# Mutating a minibinder against a bacterial CHRD domain-containing protein

Target sequence: MGCATVDKMTSSVTSTVRGDEKLTGAQEVPPVTTTATGSANIKVAADGAVSGGVTTAGVVSTMAHIHIGPAGQNGPVIVPLTKTGDNSYVVPAGAKLTPAQLAAYNMGSLYVNVHSNANKGGEIRAQLKP

Starting binder: DEDEDEDEDEDEDKRELEKILKKLKNEKDKKKMNEIFAQIAYFFFKNGLKSKKNKGKYKKLWKLIKKIKKAKNPKPLLKEFIKVVKELL

Modelled complex:
């Protein structure tokens, strides 16, 4: 009846990488040894509007954020993400970068990470690609 | 002697930027150039309130970065990029 249609969507797992950055512990500063992983699908529009989210695996996460900072350096939170499930975070509606933050995105100086109780500064991280 | 030692905060920002730009000028690996571009972006984020009227120059920097990534010999483009970055101060 409807089973064939639903069954044919077997690869509907949103954790499938779509060319977005993979979050790993090796990208944290300092590097974190962990088997946890994640996938970010975050879009930044030309006017600075931010959308999308992060999925995770193998971490009991507490928070996720977009930060400003280059690879190898930590920086402040600029967009807190909203937890939508044990392994899921989304960019809150209406999130928008300032002009300076948008320039930083376009120059590769934004990152997203996922925090845990064991790793309060972050367990897995990825730089956002413009 | 006409030193401007009294204006240390702006001199320290200029020294920090010059240090970052020296790394870029001497860098030949395009992957490492991208890391330095991100350091420059973070530098301007920290100091962006001083340069709020430079929106057009940020756009020019982004266009130059795209050209540098594609160029077989990026040295002339790096010189122009460094010139524009210094104008943001």
């Amino acid at each position: 009846m409807g089973c064939a249609t639903v069954d044919k969507m077997t690869s509907s797992v949103t954790s499938t990488v779509r060319g977005d950055e993979k979050l790993t512990g090796a990208q944290e500063v300092p590097p974190v040894t962990t088997t946890a992983t994640g996938s970010a699908n975050i879009k930044v529009a030309a006017d600075g509007a931010v959308s999308g989210g992060v999925t995770t695996a193998g971490v009991v996460s507490t928070m996720a954020h977009i930060h400003i900072g280059p690879a190898g350096q930590n920086g402040p939170v600029i967009v807190p993400l909203t937890k939508t499930g044990d392994n899921s975070y989304v960019v809150p509606a209406g999130a928008k970068l300032t002009p300076a933050q948008l320039a930083a995105y376009n120059m590769g100086s934004l990152y997203v990470n996922v925090h845990s109780n064991a790793n309060k500064g972050g367990e897995i991280r990825a730089q956002l690609k413009p | 002697d006409e030193d401007e030692d009294e204006d240390e905060d702006e001199d320290e920002d200029k020294r920090e930027l010059e240090k970052i730009l020296k790394k870029l000028k001497n860098e030949k690996d395009k992957k490492k150039m991208n890391e330095i571009f991100a350091q420059i972006a973070y530098f301007f984020f920290k100091n962006g309130l001083k340069s709020k009227k430079n929106k057009g120059k940020y756009k020019k920097l982004w266009k130059l970065i795209k050209k540098i990534k594609k160029a077989k010999n990026p040295k002339p483009l790096l010189k122009e990029f460094i010139k524009v970055v210094k104008e943001l101060l």

All structures and binding effects here are computed, not measured.

## Asn34 to His, Ala38 to Lys, Ala41 to Gly, Tyr58 to Leu

Is this mutant a predicted improvement over the starting binder?

Result: No, it is a step backward, and it cannot be placed reliably on the target. In the starting binder's second helix, Asn34 grazes the target's Met107, Ala38 nestles against its Pro70, Gly108 and Ser109, and Ala41 meets its Ala104 and Met107. Tyr58, in the third helix, touches the target's Ala103. Lysine may crowd the interface and glycine loosen the helix, but neither is tested alone.

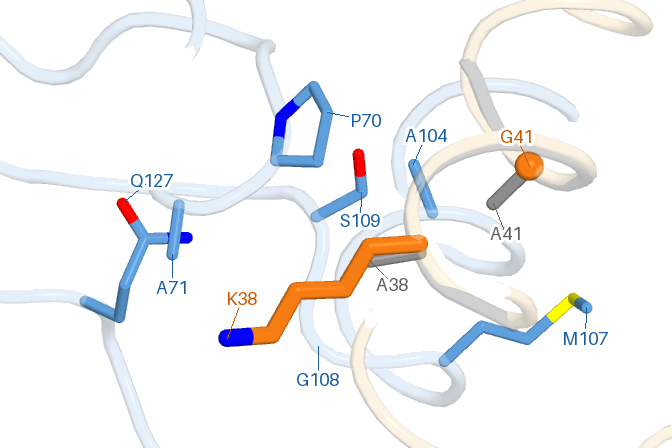
Ala38 to Lys and Ala41 to Gly, overlaid on the earlier pose near the target's Pro70, Ala104 and Met107, with old side chains gray, new ones orange and target residues blue. These views use one predicted model apiece and draw its polar contacts as dashes; a bond that most other predictions lack is treated as absent in the text.

## Glu35 to Phe, Tyr42 to Phe, Phe45 to Gly, Trp62 to Pro

How do these mutations change predicted affinity?

Result: They probably lower it, leaving the binding position uncertain. Glu35 has no lasting contact to lose, but Tyr42 lies along the target's Ile68, Gly69, Pro70 and Gln73, Phe45 against its Ile68 and Pro76, and Trp62 against its Asn106. Removing the Phe45 ring or putting proline in a helix could each explain the loss.

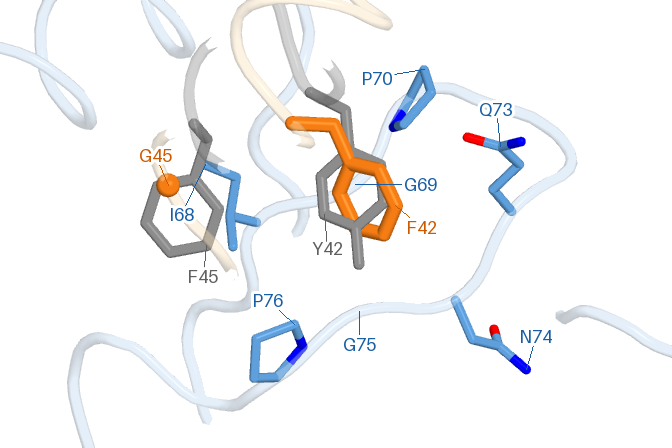
Tyr42 to Phe and Phe45 to Gly, near the target's Ile68, Pro70 and Pro76.

## Asp1 to Gly, Tyr42 to Phe, Lys55 to Asp, Trp62 to Gly

Do these mutations weaken or strengthen the modelled grip?

Result: They strengthen it, and this mutant becomes the incumbent. Phe42 keeps the tyrosine's contacts and adds the target's Gly75, suggesting the hydroxyl is dispensable. Asp55 reaches the target's Pro99, which lysine does not. Gly62 only brushes the target's Asn106, and position 1 stays out of contact. No single mutation can be credited.

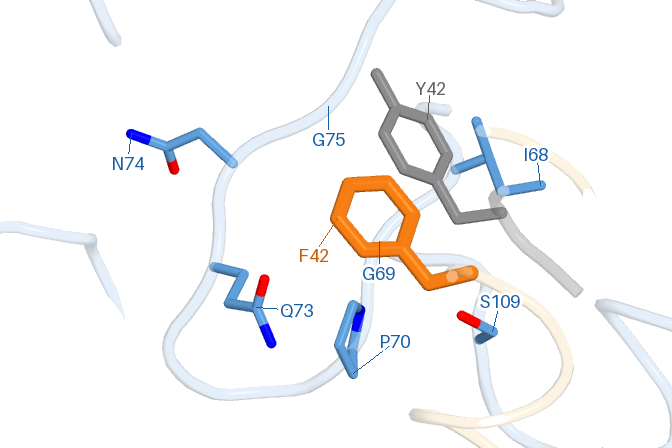
Tyr42 to Phe, beside the target's Pro70, Gln73 and Gly75.

## Phe37 to Val, Phe42 to Tyr, Ile65 to Asn

Which direction does predicted affinity move?

Result: Sharply downward, with no dependable pose. The incumbent's Phe37 and Ile65 both press on the target's Met107, so a smaller valine and a polar asparagine plausibly strip hydrophobic cover from that methionine. Tyr42, already present in the starting binder, is a less likely cause.

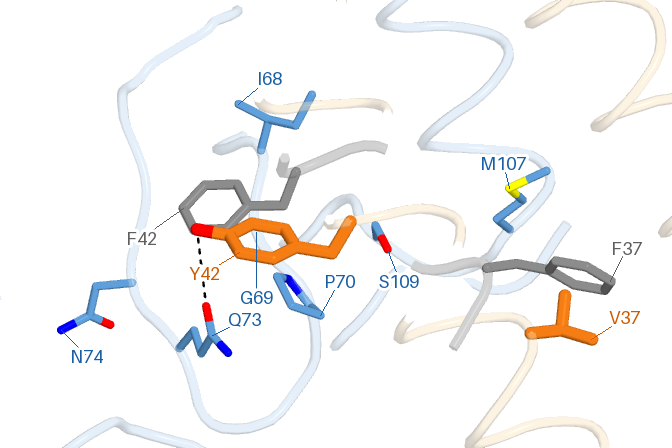
Phe42 to Tyr and Phe37 to Val, near the target's Pro70 and Met107.

## Ala38 to Phe

Is the Phe38 mutant a predicted improvement over the incumbent?

Result: No, it is a large step backward, and its placement becomes uncertain. Ala38 fits against the target's Pro70, Gly108 and Ser109, while its backbone hydrogen-bonds to the target's Ser109 and Met107 backbone. Such a close approach probably leaves no room for a ring.

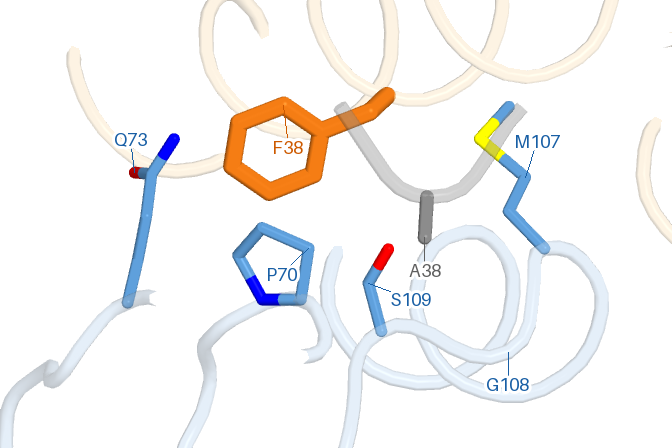
Ala38 to Phe, near the target's Pro70, Gly108 and Ser109.

## Asn34 to Ile

How does Asn34 to Ile change predicted affinity?

Result: It probably lowers it greatly, and no trustworthy pose emerges. Asn34 only skims the target's Met107, so its contacts do not explain a loss this large.

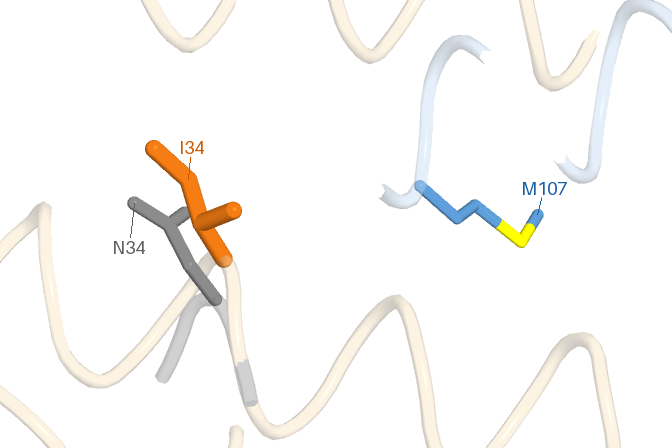
Asn34 to Ile, beside the target's Met107.

## Tyr58 to Asp

Does Tyr58 to Asp weaken or strengthen the modelled grip?

Result: It weakens it severely, leaving the docking unresolved. The incumbent's Tyr58 covers Pro99, Ala100 and Ala103 on a target helix. Short, charged aspartate is probably a poor match for that nonpolar surface.

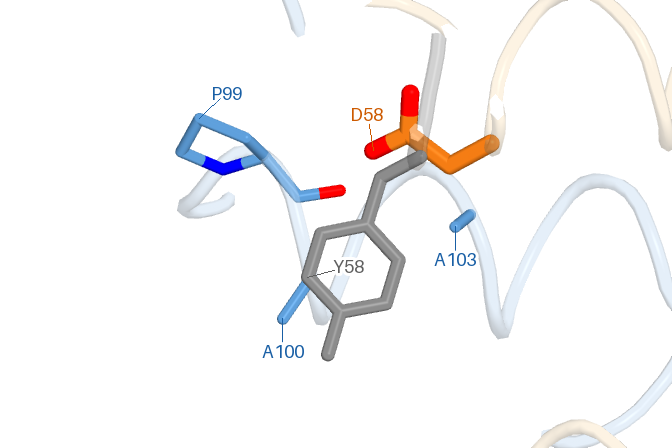
Tyr58 to Asp, near the target's Pro99, Ala100 and Ala103.

## Ala38 to Ile, Ile65 to Leu, Lys66 to Glu

Which direction does predicted affinity move?

Result: Steeply downward, without a credible pose. Branched isoleucine probably crowds the binder's tight position 38, as phenylalanine seems to. Reshaping Ile65 against the target's Met107, or reversing the charge of Lys66 at the fringe of its Asn106, may also contribute.

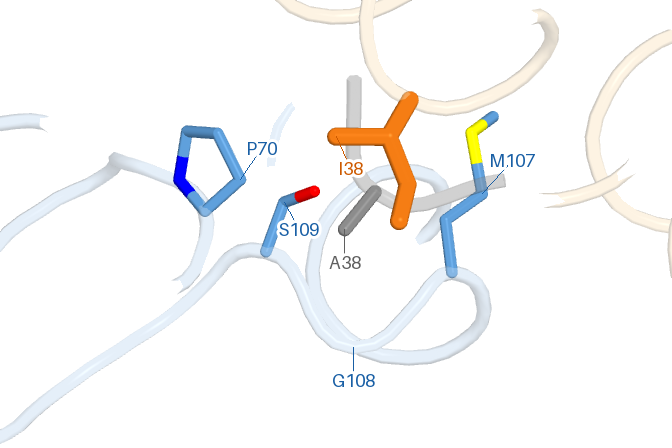
Ala38 to Ile, near the target's Pro70, Gly108 and Ser109.

## Lys50 to Leu, Tyr58 to Ala, Ile65 to Glu, Lys66 to His

Is this mutant a predicted improvement over the incumbent?

Result: No, it falls far behind and cannot be docked with confidence. Ala58 removes the ring covering the target's helix, and Glu65 puts a charge where isoleucine meets the target's Met107. Either seems a likelier cause than changing Lys50, in a loop without lasting target contact, or the peripheral Lys66.

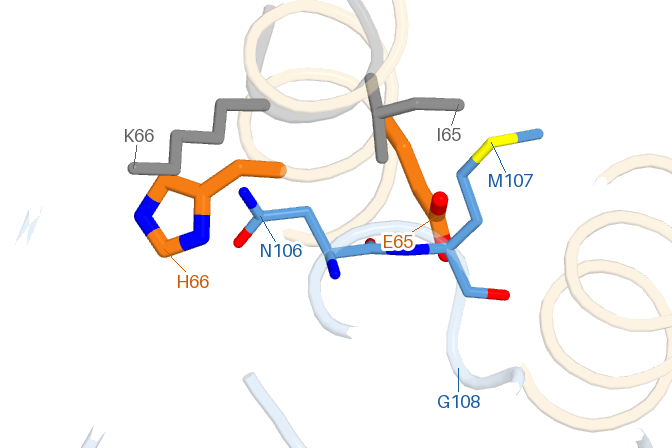
Ile65 to Glu and Lys66 to His, near the target's Asn106 and Met107.

## Ala38 to Gln, Phe45 to Ile, Tyr58 to Asp

How do these mutations change predicted affinity?

Result: They probably lower it greatly, and the pose is unreliable. Asp58 is already costly alone. Gln38 also brings bulk to a cramped spot, and Ile45 removes the ring lying on the target's Ile68 and Pro76, but their shares cannot be separated.

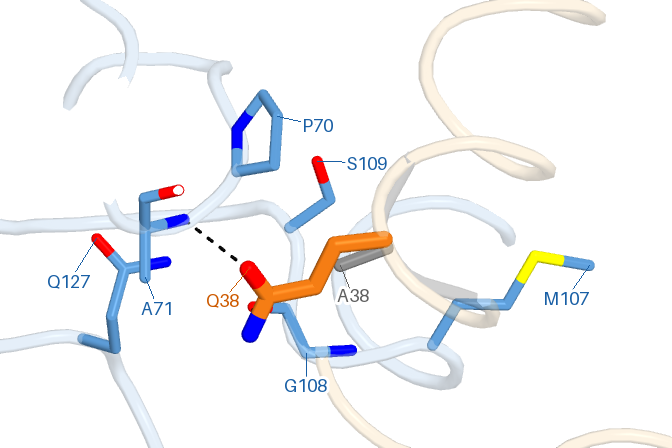
Ala38 to Gln, near the target's Pro70, Gly108 and Ser109.

## Tyr58 to Trp

Does Tyr58 to Trp weaken or strengthen the modelled grip?

Result: It strengthens it greatly, and this mutant becomes the incumbent. Like tyrosine, tryptophan rests on the target's Pro99, Ala100 and Ala103, but its broader ring probably covers them more fully. The binder's Phe45 also leaves the target's Pro76 and gains its Ala100 and Gln101, so both aromatic residues now engage the same target helix.

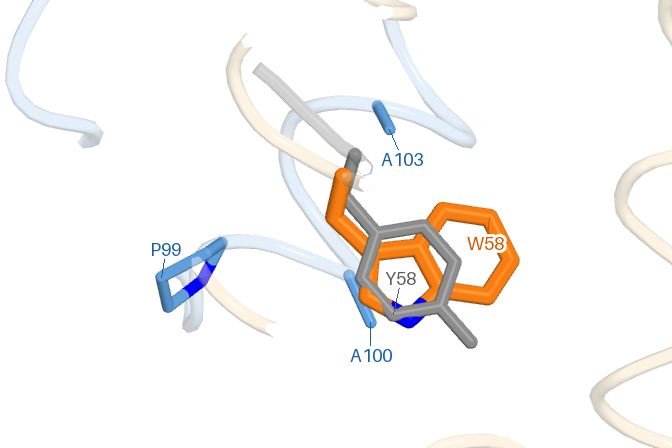
Tyr58 to Trp, beside the target's Pro99, Ala100 and Ala103.

## Phe45 to Ile

Which direction does predicted affinity move with Phe45 to Ile?

Result: Far downward. Isoleucine still touches the target's Ile68 but loses its Ala100 and Gln101, apparently lacking the reach to bridge them. The effect spreads along the binder's helix: Ala38 loses the target's Pro70 and Gly108, and Gln39 also loses Pro70.

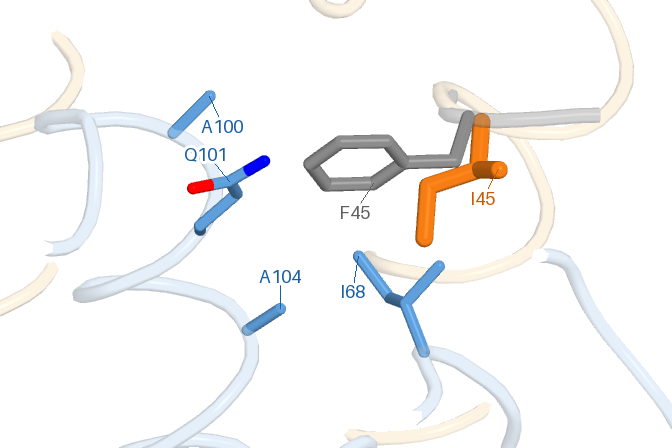
Phe45 to Ile, near the target's Ile68, Ala100 and Gln101.

## Asp7 to Met, Asn34 to Tyr, Lys69 to Arg

Is this mutant a predicted improvement over the incumbent?

Result: Yes, and it becomes the new incumbent. The binder's Lys69 only grazes the target's Asn106 and Pro130, whereas Arg69 hydrogen-bonds to the Asn106 backbone and leans on Pro130. Arginine's flat, hydrogen-donating tip suits both roles, though it is not tested alone. Position 7 stays out of contact, and Tyr34, like asparagine, just brushes the target's Met107.

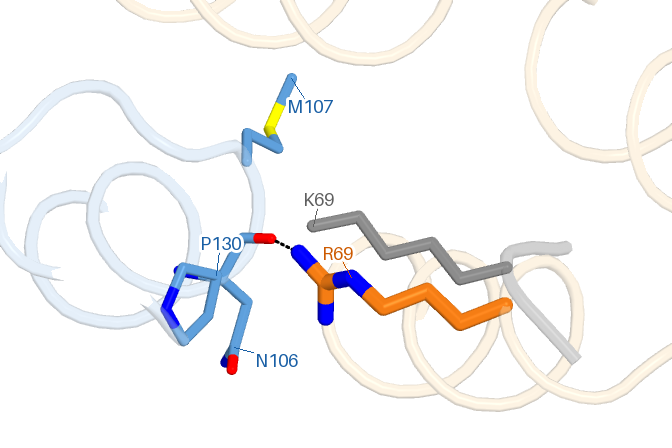
Lys69 to Arg, beside the target's Asn106 and Pro130.

## Ile65 to His

How does Ile65 to His change predicted affinity?

Result: It probably lowers it a great deal. Histidine keeps contact with the target's Met107 and hydrogen-bonds to its Asn106 backbone, but the binder's Arg69 loses its own bond there. The mutant seems merely to trade hydrogen bonds while giving methionine a more polar neighbor.

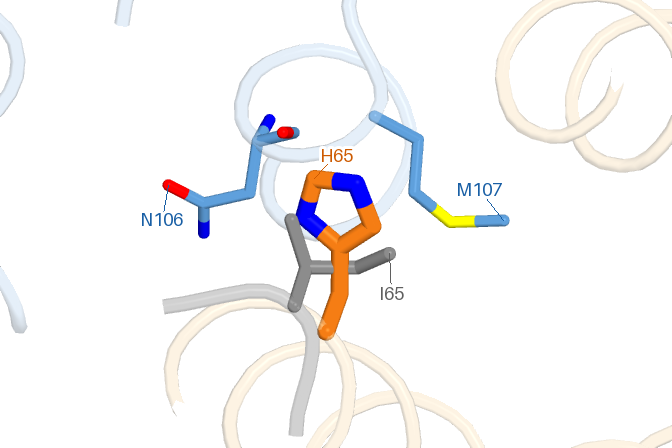
Ile65 to His, beside the target's Asn106 and Met107.

## Asp3 to Glu, Gln39 to Lys, Phe45 to Tyr

Do these mutations weaken or strengthen the modelled grip?

Result: They weaken it greatly. Tyr45 keeps the target's Ile68 but loses its Ala100 and Gln101, perhaps because the hydroxyl fits poorly there. Lys39 gives up glutamine's faint touch on the target's Pro70, and position 3 makes no lasting contact. The binder's Phe42 picks up the target's Gly75, evidently without compensating.

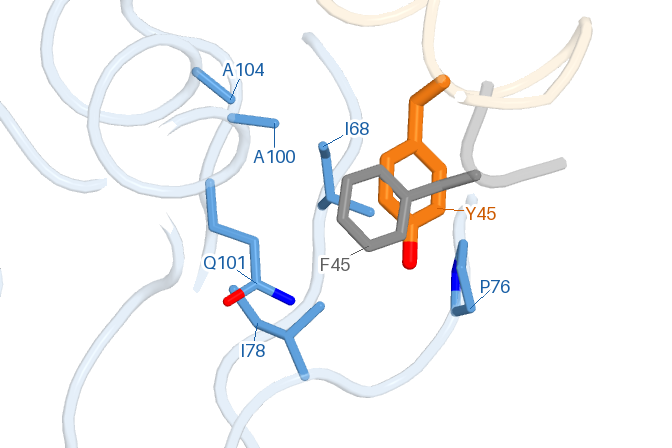
Phe45 to Tyr, near the target's Ile68, Ala100 and Gln101.

## Asp3 to Glu, Phe45 to Tyr, Lys46 to Arg

Which direction does predicted affinity move?

Result: Sharply downward. Tyr45 again loses the target's Ala100 and Gln101, this time settling on its Ile68 and Pro76. Binder positions 3 and 46 have no stable target contact before or after, making tyrosine the main suspect.

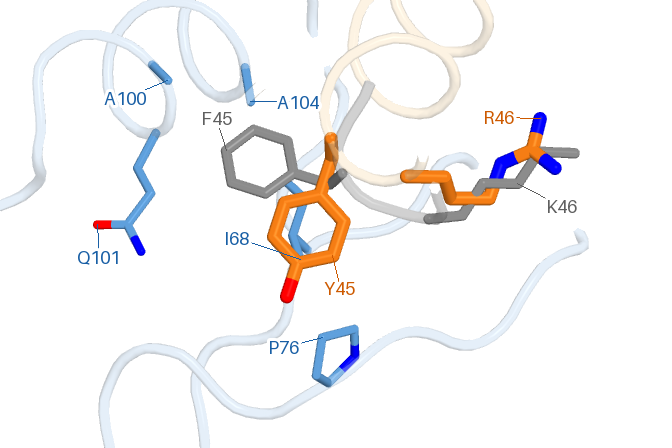
Phe45 to Tyr and Lys46 to Arg, near the target's Ile68, Pro76 and Ala100.

## Tyr34 to Phe, Ala38 to Lys, Asp55 to Met

Is this mutant a predicted improvement over the incumbent?

Result: No, it is a major step backward, with no convincing pose. Lys38 probably obstructs the close backbone approach to the target's Met107 and Ser109. Changing Tyr34, at the edge of the target's Met107, and Asp55, against its Pro99, may add to the loss.

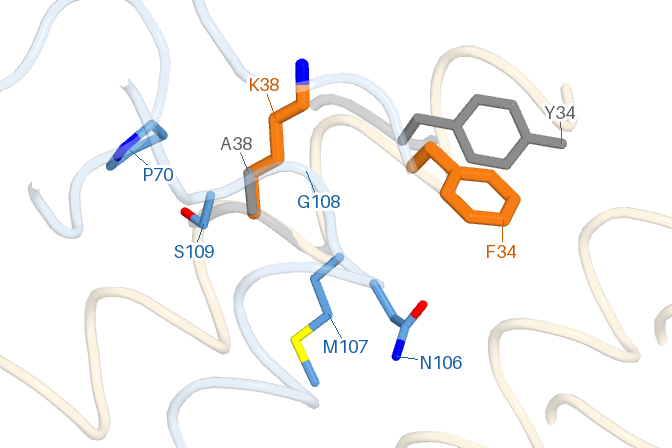
Ala38 to Lys and Tyr34 to Phe, near the target's Pro70, Met107 and Ser109.

## Phe45 to Trp

How does Phe45 to Trp change predicted affinity?

Result: It probably lowers it steeply. Tryptophan lies on the target's Ile68 and Pro76 and gives up its Ala100 and Gln101. Isoleucine and tyrosine lose those same helix contacts, suggesting that this site needs phenylalanine's particular shape more than extra surface.

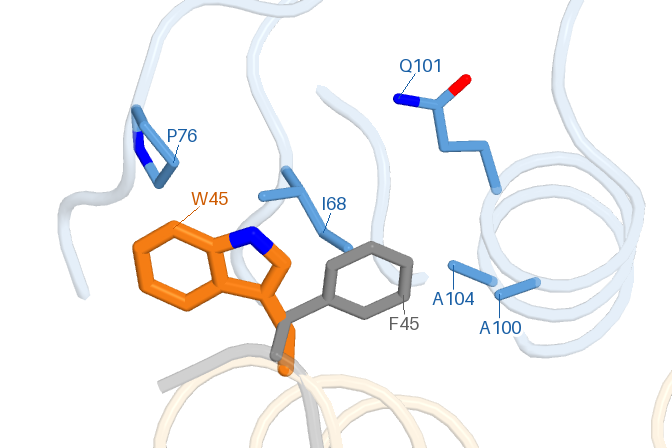
Phe45 to Trp, near the target's Ile68, Pro76 and Ala100.

## Asp3 to Glu, Asp11 to Glu, Lys32 to Arg

Do these mutations weaken or strengthen the modelled grip?

Result: Neither; it is essentially unchanged, and the incumbent stays. Each mutation preserves charge at a binder position with no persistent target contact before or after, so little effect is expected.

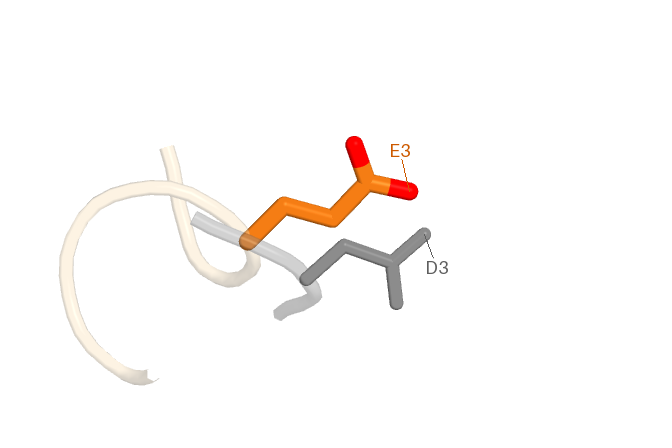
Asp3 to Glu, with no target residue close enough to be drawn.

## The best design and what the target wants

The best design carries Gly1, Met7, Tyr34, Phe42, Asp55, Trp58, Gly62 and Arg69. It has a confidently modelled interface and is predicted to bind far better than the starting binder.

Final binder: GEDEDEMEDEDEDKRELEKILKKLKNEKDKKKMYEIFAQIAFFFFKNGLKSKKNDGKWKKLGKLIKKIRKAKNPKPLLKEFIKVVKELL

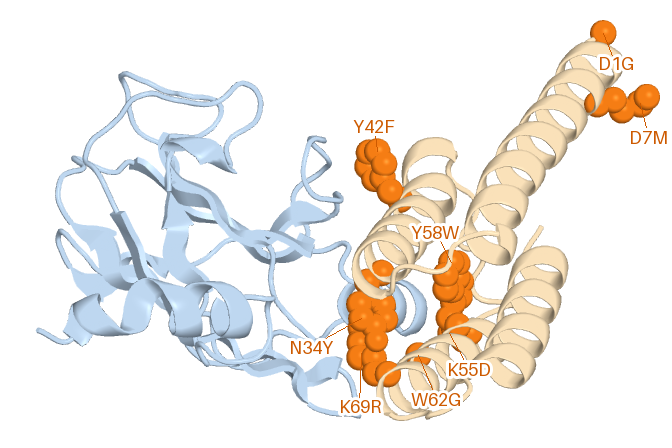
The whole final complex, with the target pale blue, the binder pale orange and side chains that differ from the start as orange spheres.

The predictions favor nonpolar binder residues around the target's Met107: Phe37, Ile40, Ala41, Ile65 and Phe81. Beside them, a small Ala38 lets the binder's backbone hydrogen-bond to the target's Met107 and Ser109.

They also favor aromatic rings matched to each site: Trp58 over the target's Pro99, Ala100 and Ala103, and Phe45 bridging its Ile68 to Ala100 and Gln101. Phe42, along the target's Pro70 loop, and Arg69, at its Asn106 backbone and Pro130, look useful, although both arrive with other mutations.

The predictions argue against bulk at binder position 38, small or charged residues at 58, polar residues at 65, isoleucine at 34, and replacing Phe45 with isoleucine, tyrosine or tryptophan.